Target sequence: MSGQDLVFHETAVNYMMDDIARAASKLRESGAQMSEFVEHELGEWTDTSEARQAQKACAQRLDTRVEELSGALDALKQAFEDIRQAGIKAETLAFAAVD

Starting binder sequence: SSELQEKVEELKEALEESEDGEGPKDIGLKAYLNVAVRFLEQAEDEEGIDKITYLVLAKIILEMVVEDPPDDPEIVETAIAVLGEVKEEIEELL

Structure prediction before any mutation:
């Protein structure tokens, strides 16, 4: 019974961990590309030191928020991994007790 | 949602109608708002976690703009409306 429940939970946890990893990767990839897209747009319009300073300030704020969210997703994935390992350990101890 | 799509189109129109030659901060903010529109358009074609990811990226940009808005009041008003719809759509997907 607990082994059947543990197996079901592990599959669901693995799917959630995979989704979280994909989200974190996409956030980091798209976040790294944001300032490049904006720099390309600014280079086609005008290139003043004031526009560059404003773009850098925006980029820094966005990079910080992206890393905060990506880091929170990394931590959430780790929490699910810890739950998965605790469930495997509990199942192993339960089987040993029955023997 | 259809409500989000309508507000995104209003923001696109506000960005197209804004005059060139505004200050350098406004130019940078408009460039980031165009990126947010691209993320919201990508979100339309996605489901699940991929859709939420694009919505969150757009939300981050919109929040930055609302905190330090450009001088164009129509852009500000439409950005606020889009941000509200994005937040609602994220909550519905969770």
């Amino acid at each position: 019974m607990s082994g059947q429940d543990l197996v079901f939970h592990e599959t669901a946890v693995n799917y959630m961990m995979d989704d979280i990893a994909r989200a974190a990767s996409k956030l980091r990839e798209s976040g790294a590309q944001m300032s490049e897209f904006v720099e390309h747009e600014l280079g086609e319009w005008t290139d003043t030191s004031e526009a560059r300073q404003a773009q850098k300030a925006c980029a820094q704020r966005l990079d910080t928020r992206v890393e905060e969210l990506s880091g929170a997703l990394d931590a959430l994935k780790q929490a699910f991994e810890d739950i998965r390992q605790a469930g495997i350990k509990a199942e192993t101890l339960a089987f040993a007790a029955v023997d | 949602s259809s409500e989000l799509q309508e507000k995104v189109e209003e923001l696109k129109e506000a960005l197209e109608e804004s005059e060139d030659g505004e200050g350098p901060k406004d130019i940078g903010l408009k460039a980031y708002l165009n990126v947010a529109v691209r993320f919201l358009e990508q979100a339309e074609d996605e489901e699940g976690i991929d859709k939420i990811t694009y919505l969150v990226l757009a939300k981050i940009i919109l929040e930055m703009v609302v905190e330090d808005p450009p001088d164009d009041p129509e852009i500000v008003e439409t950005a606020i409306a889009v941000l509200g719809e994005v937040k609602e759509e994220i909550e519905e997907l969770l």

The target is a WXG100 family type VII secretion target from Actinomycetes, and the binder is a 94-residue minibinder. The site is a helical surface with a nonpolar strip that includes the target's Leu27, Met34, Phe37, Val38, Leu42, Trp45, Cys58, Leu62 and Leu69, accompanied by the charged Asp19, Arg22, Lys26, Glu41, Arg61 and Arg65. The binder lays its second and third helices against this surface. Every structure and every effect on binding described here comes from computation, with no experiment behind it.

Each variant is made from the best design so far, the parent, and compared with it.

## Variant 1: E67D

Carrying E67D, the binder is predicted to bind about as well as the parent. Glu67, on binder helix 3, forms a salt bridge with the target's Arg61. Aspartate keeps the charge but is one methylene shorter and only grazes the arginine. The bridge seems to contribute little, and the parent stays.

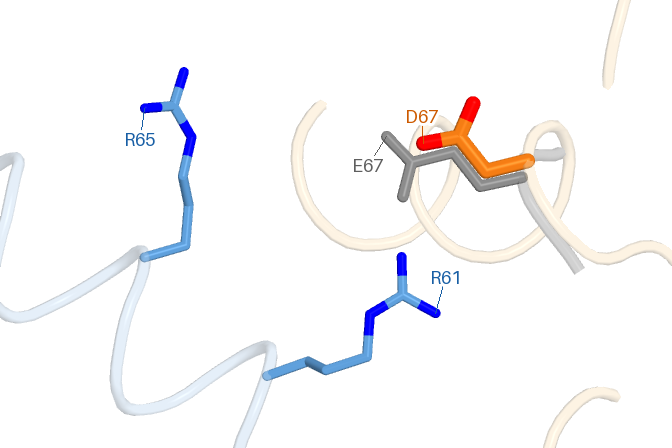
E67D beside target Arg61 and Arg65, with the old side chain in gray, the new one in orange and the target's residues in blue. Only one of the repeated predictions is pictured each time, with dashes for its possible hydrogen bonds; a bond that most other predictions lack is treated as absent in the text.

## Variant 2: Y32M

The takeaway for Y32M is that predicted binding deteriorates sharply. Tyr32, on binder helix 2, rests against the target's Val38, Cys58 and Leu62, and with methionine there the complex cannot be modelled reliably. A flexible chain is probably a poor substitute for a broad, rigid ring. Tyrosine stays.

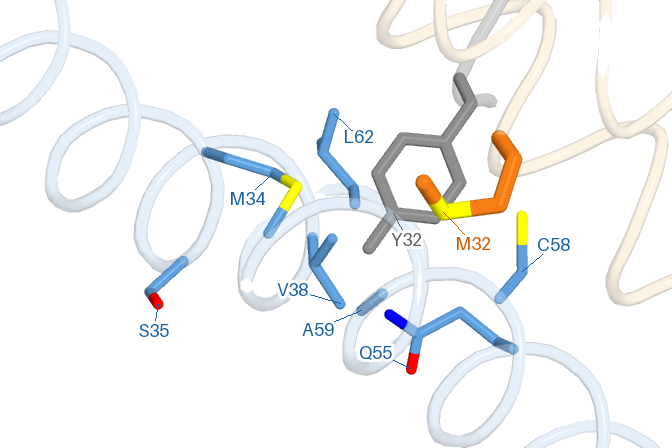
Y32M, with target residues including Val38, Cys58 and Leu62.

## Variant 3: Y32A

Y32A appears highly detrimental to predicted binding. Again no dependable binding mode emerges, so there are no new contacts to read. A methyl group presumably cannot fill the space the ring occupies between the target's Val38, Cys58 and Leu62, and the mutation is dropped.

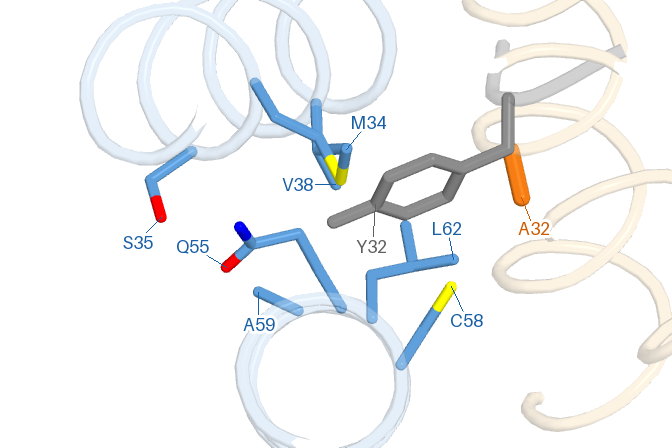
Y32A, with target residues including Val38, Cys58 and Leu62.

## Variant 4: K87Y

Modelling suggests that, with K87Y, the binder retains its affinity for the target. Position 87 is on binder helix 4, where neither lysine nor tyrosine makes lasting contact with the target. Elsewhere, binder Phe39 loses its contact with target Ser30 at no evident cost. The starting design remains the parent.

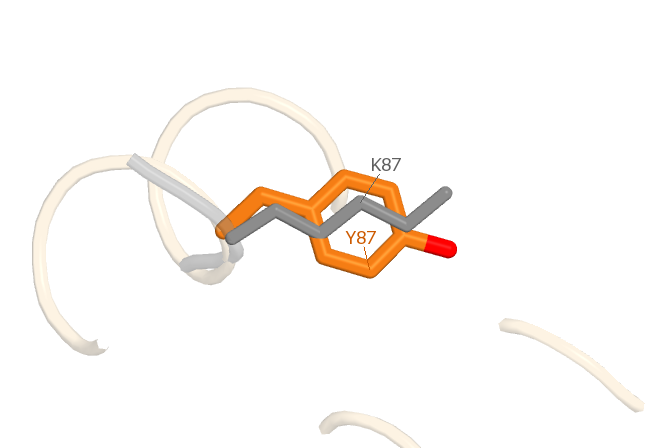
K87Y, with no target residue near enough to be drawn.

## Variant 5: I60L

With I60L, the binder is predicted to bind better than the parent. Ile60, on binder helix 3, lies against the target's Leu62, Arg65 and Leu69, and leucine keeps the contacts with Arg65 and Leu69. The salt bridge from binder Glu63 to target Arg65 disappears, as does the contact of binder Phe39 with target Ser30.

These losses do not explain the gain. Leucine generally suits a helix better than the beta-branched isoleucine, which may contribute. I60L is carried forward.

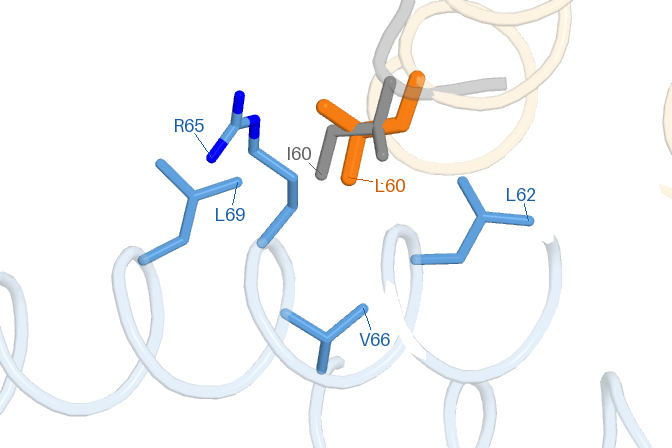
I60L among target Leu62, Arg65, Val66 and Leu69.

## Variant 6: F39Q

For F39Q, the upshot is weaker predicted binding. In this parent, Phe39 on binder helix 2 sits against the target's Met34 and Phe37, whereas glutamine finds no lasting partner. Target Met34 gains binder Val35 but loses binder Tyr32. Also gone are binder Tyr54's hydrogen bond to target Lys26 and binder Glu67's salt bridge to target Arg61. A polar amide probably suits this greasy patch poorly, and phenylalanine stays.

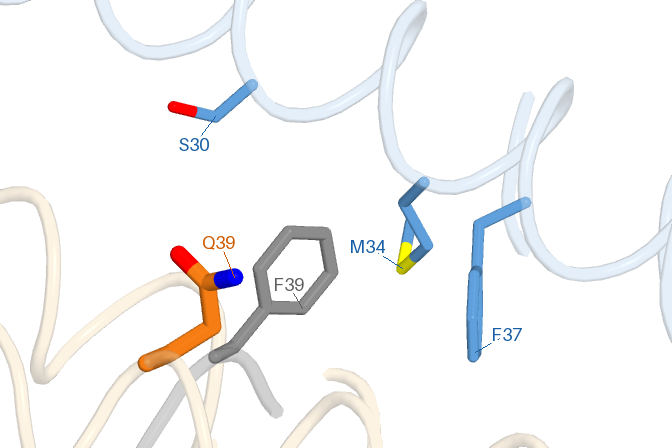
F39Q facing target Ser30, Met34 and Phe37.

## Variant 7: I49E

I49E appears detrimental to binding in the model. Ile49, on binder helix 3, touches the target's Asp19, Arg22 and Ala23. Glutamate still reaches Asp19 and Ala23, but brings its negative charge close to that of Asp19, so repulsion is the likely cost. Binder Asp50 also loses its salt bridge to target Arg22, and binder Pro24 its contact with target Ala51. The mutation is not kept.

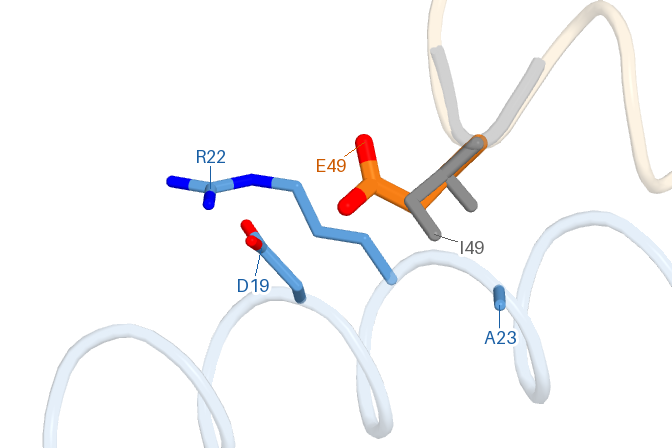
I49E next to target Asp19, Arg22 and Ala23.

## Variant 8: T53I

Modelling suggests that the binder gains affinity with T53I. At this position on binder helix 3, both side chains lie against the target's Lys26 and Leu27. With the partners unchanged, the gain plausibly comes from replacing a hydroxyl with hydrocarbon, a better match for the leucine and the aliphatic stem of the lysine. T53I joins I60L in the parent.

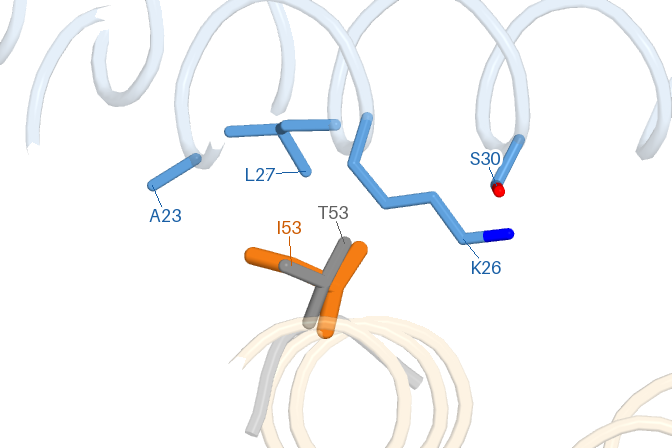
T53I with target Ala23, Lys26, Leu27 and Ser30.

## Variant 9: F39M

Carrying F39M, the binder is predicted to bind far more weakly than the parent. Methionine keeps the contact with target Phe37 but gives up target Met34, and binder Tyr54 loses its hydrogen bond to target Lys26. Taken with the glutamine result, this suggests that being nonpolar is not enough here and that the ring's shape matters. Phe39 is retained.

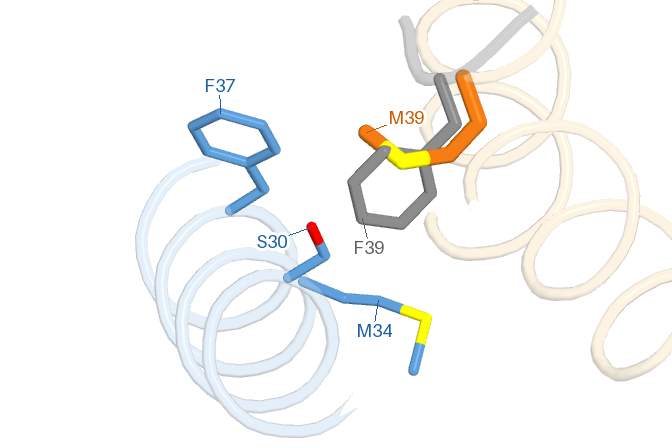
F39M facing target Ser30, Met34 and Phe37.

## Variant 10: E67K

The takeaway for E67K is that predicted binding holds steady. In this parent, binder Glu67 pairs with the target's Arg61 and Arg65, while lysine makes no persistent contact. Since even charge reversal is tolerated, these bridges probably gain little over interacting with water. The parent is unchanged.

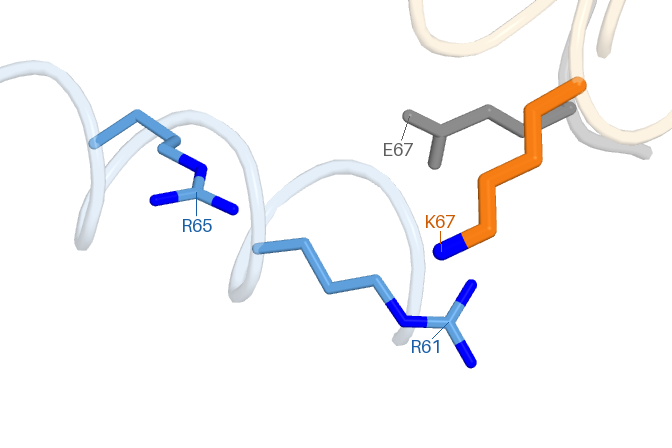
E67K beside target Arg61 and Arg65.

## Variant 11: Y32F

Y32F appears severely damaging to computed binding. The parent's Tyr32 touches the target's Val38, Cys58 and Leu62 and hydrogen-bonds to the backbone of target Ala59. Phenylalanine preserves the packing but cannot make that bond. Because only the hydroxyl is removed, the result points to this hydrogen bond as an important anchor. Tyrosine stays.

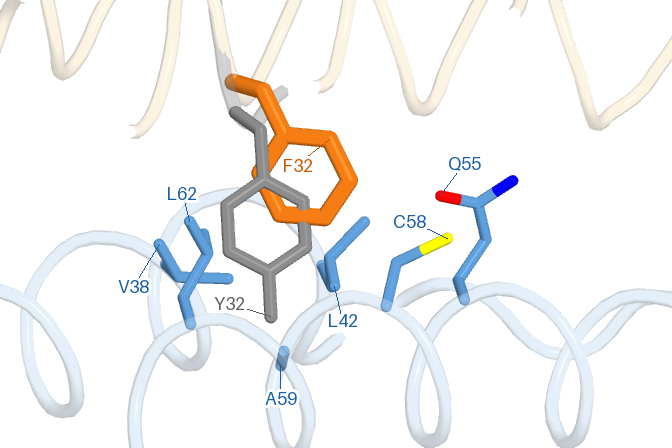
Y32F, with target residues including Val38, Cys58, Ala59 and Leu62.

## Variant 12: Y54F

Modelling suggests that the binder keeps its affinity with Y54F. Tyr54, on binder helix 3, both leans on and hydrogen-bonds to the target's Lys26, and phenylalanine keeps only the packing. The same chemical change as at position 32 thus costs little here, perhaps because a mobile lysine tip is readily satisfied by water. The parent stays as it is.

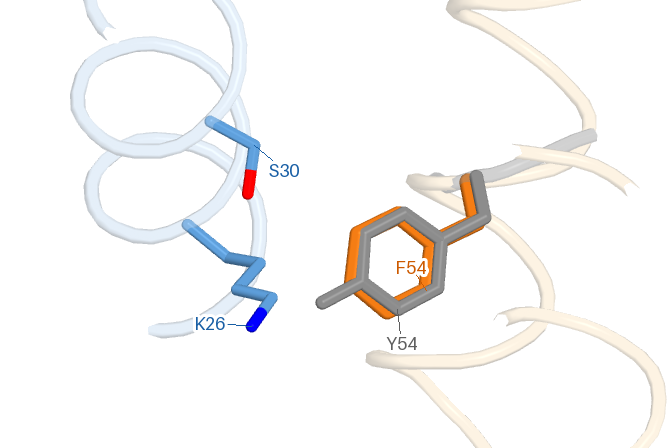
Y54F near target Lys26 and Ser30.

## Variant 13: I53Y

With I53Y, the binder is greatly impaired in predicted binding. Binder Ile53 fits against the target's Lys26 and Leu27, but the tyrosine variant yields no trustworthy arrangement of the complex. A spot that accepts threonine and prefers isoleucine may lack room for a long aromatic side chain. Isoleucine stays.

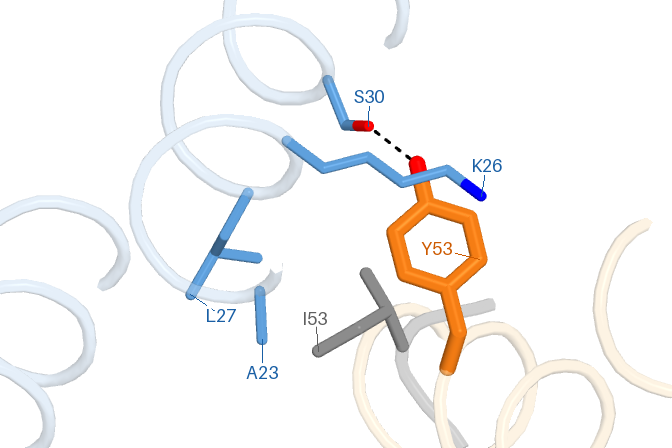
I53Y with target Ala23, Lys26, Leu27 and Ser30.

## Variant 14: L60R

For L60R, the upshot is a steep fall in predicted binding. The parent's Leu60 lies along the target's Arg65, and with arginine in its place the binder's position becomes uncertain. Putting a long, positively charged side chain beside Arg65 and the nearby target leucines is a plausible cause. Leucine is retained.

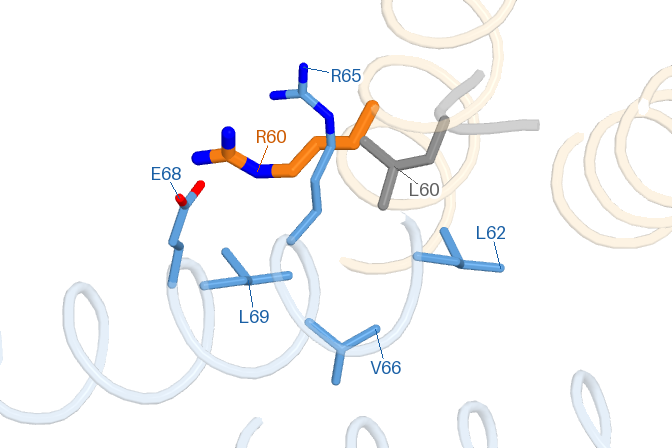
L60R, with target residues including Leu62, Arg65 and Leu69.

## Variant 15: G28V

G28V appears beneficial to predicted binding. Gly28, on binder helix 2, has no side chain and no stable contact with the target. Valine reaches the target's Leu42, Ala51, Ala54 and Gln55, probably filling a vacant, largely nonpolar space. Replacing a flexible glycine may also steady the helix. G28V is carried forward.

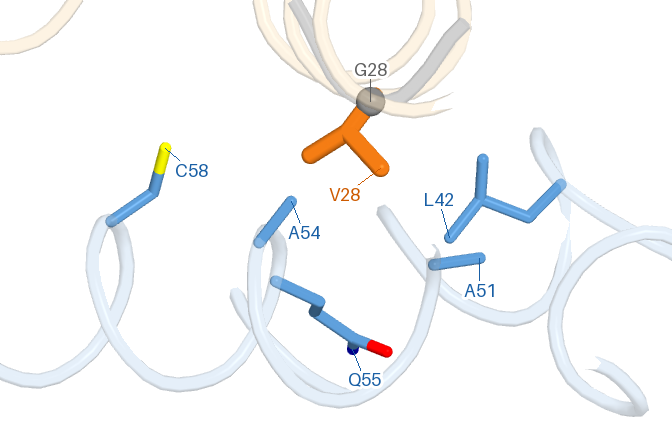
G28V among target Leu42, Ala51, Ala54, Gln55 and Cys58.

## Variant 16: Y32W

Modelling suggests that, with Y32W, the binder loses affinity. Tryptophan keeps tyrosine's contacts with the target's Val38, Cys58 and Leu62 and adds packing against Met34 and Ala59, but the hydrogen bond to the Ala59 backbone is gone. The extra surface apparently does not make up for it, and the mutation is dropped.

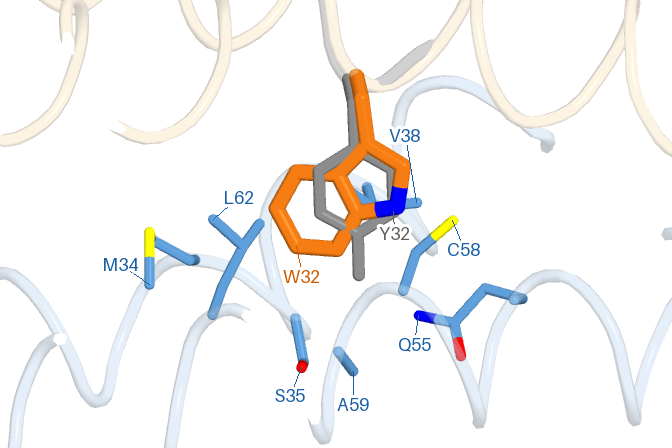
Y32W, with target residues including Met34, Val38, Cys58, Ala59 and Leu62.

## The best design

The best design carries G28V/T53I/I60L. It is predicted to bind far better than the starting design, and its interface is modelled with confidence.

Final binder sequence: SSELQEKVEELKEALEESEDGEGPKDIVLKAYLNVAVRFLEQAEDEEGIDKIIYLVLAKLILEMVVEDPPDDPEIVETAIAVLGEVKEEIEELL

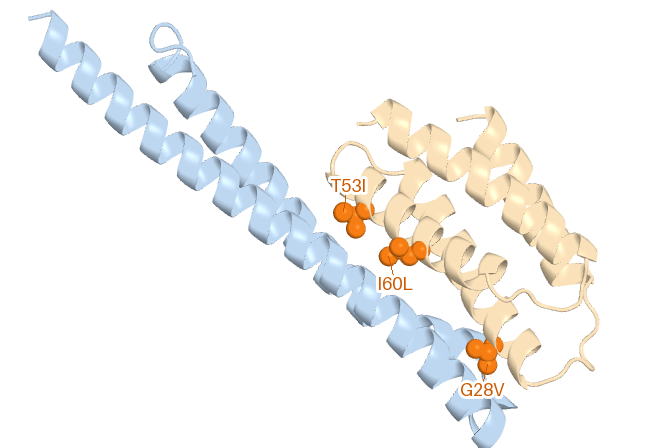
The whole final complex, with the target in pale blue, the binder in pale orange and the side chains of G28V/T53I/I60L as orange spheres.

## What this target wants

The predictions favor closely fitted, mostly nonpolar side chains along both contacting helices. On binder helix 2, position 32 wants tyrosine, with its ring against the target's Val38, Cys58 and Leu62 and its hydroxyl bonded to the Ala59 backbone. Position 39 prefers phenylalanine against target Met34 and Phe37, and position 28 prefers valine to glycine beside target Leu42 and Ala54.

On binder helix 3, the favored residues are isoleucine at 49 and 53 and leucine at 60. The binder's Leu57, Ile61 and Met64 continue that nonpolar face, although no variant tests them. The salt bridges of binder Glu67, the hydroxyl of binder Tyr54 and the remote binder Lys87 seem to matter little.

The predictions argue against replacing the binder's Tyr32 or Phe39, even with other hydrophobic residues, and against a residue as bulky as tyrosine at 53. They also disfavor like charges at packed positions, whether glutamate at 49 near the target's Asp19 or arginine at 60 near its Arg65.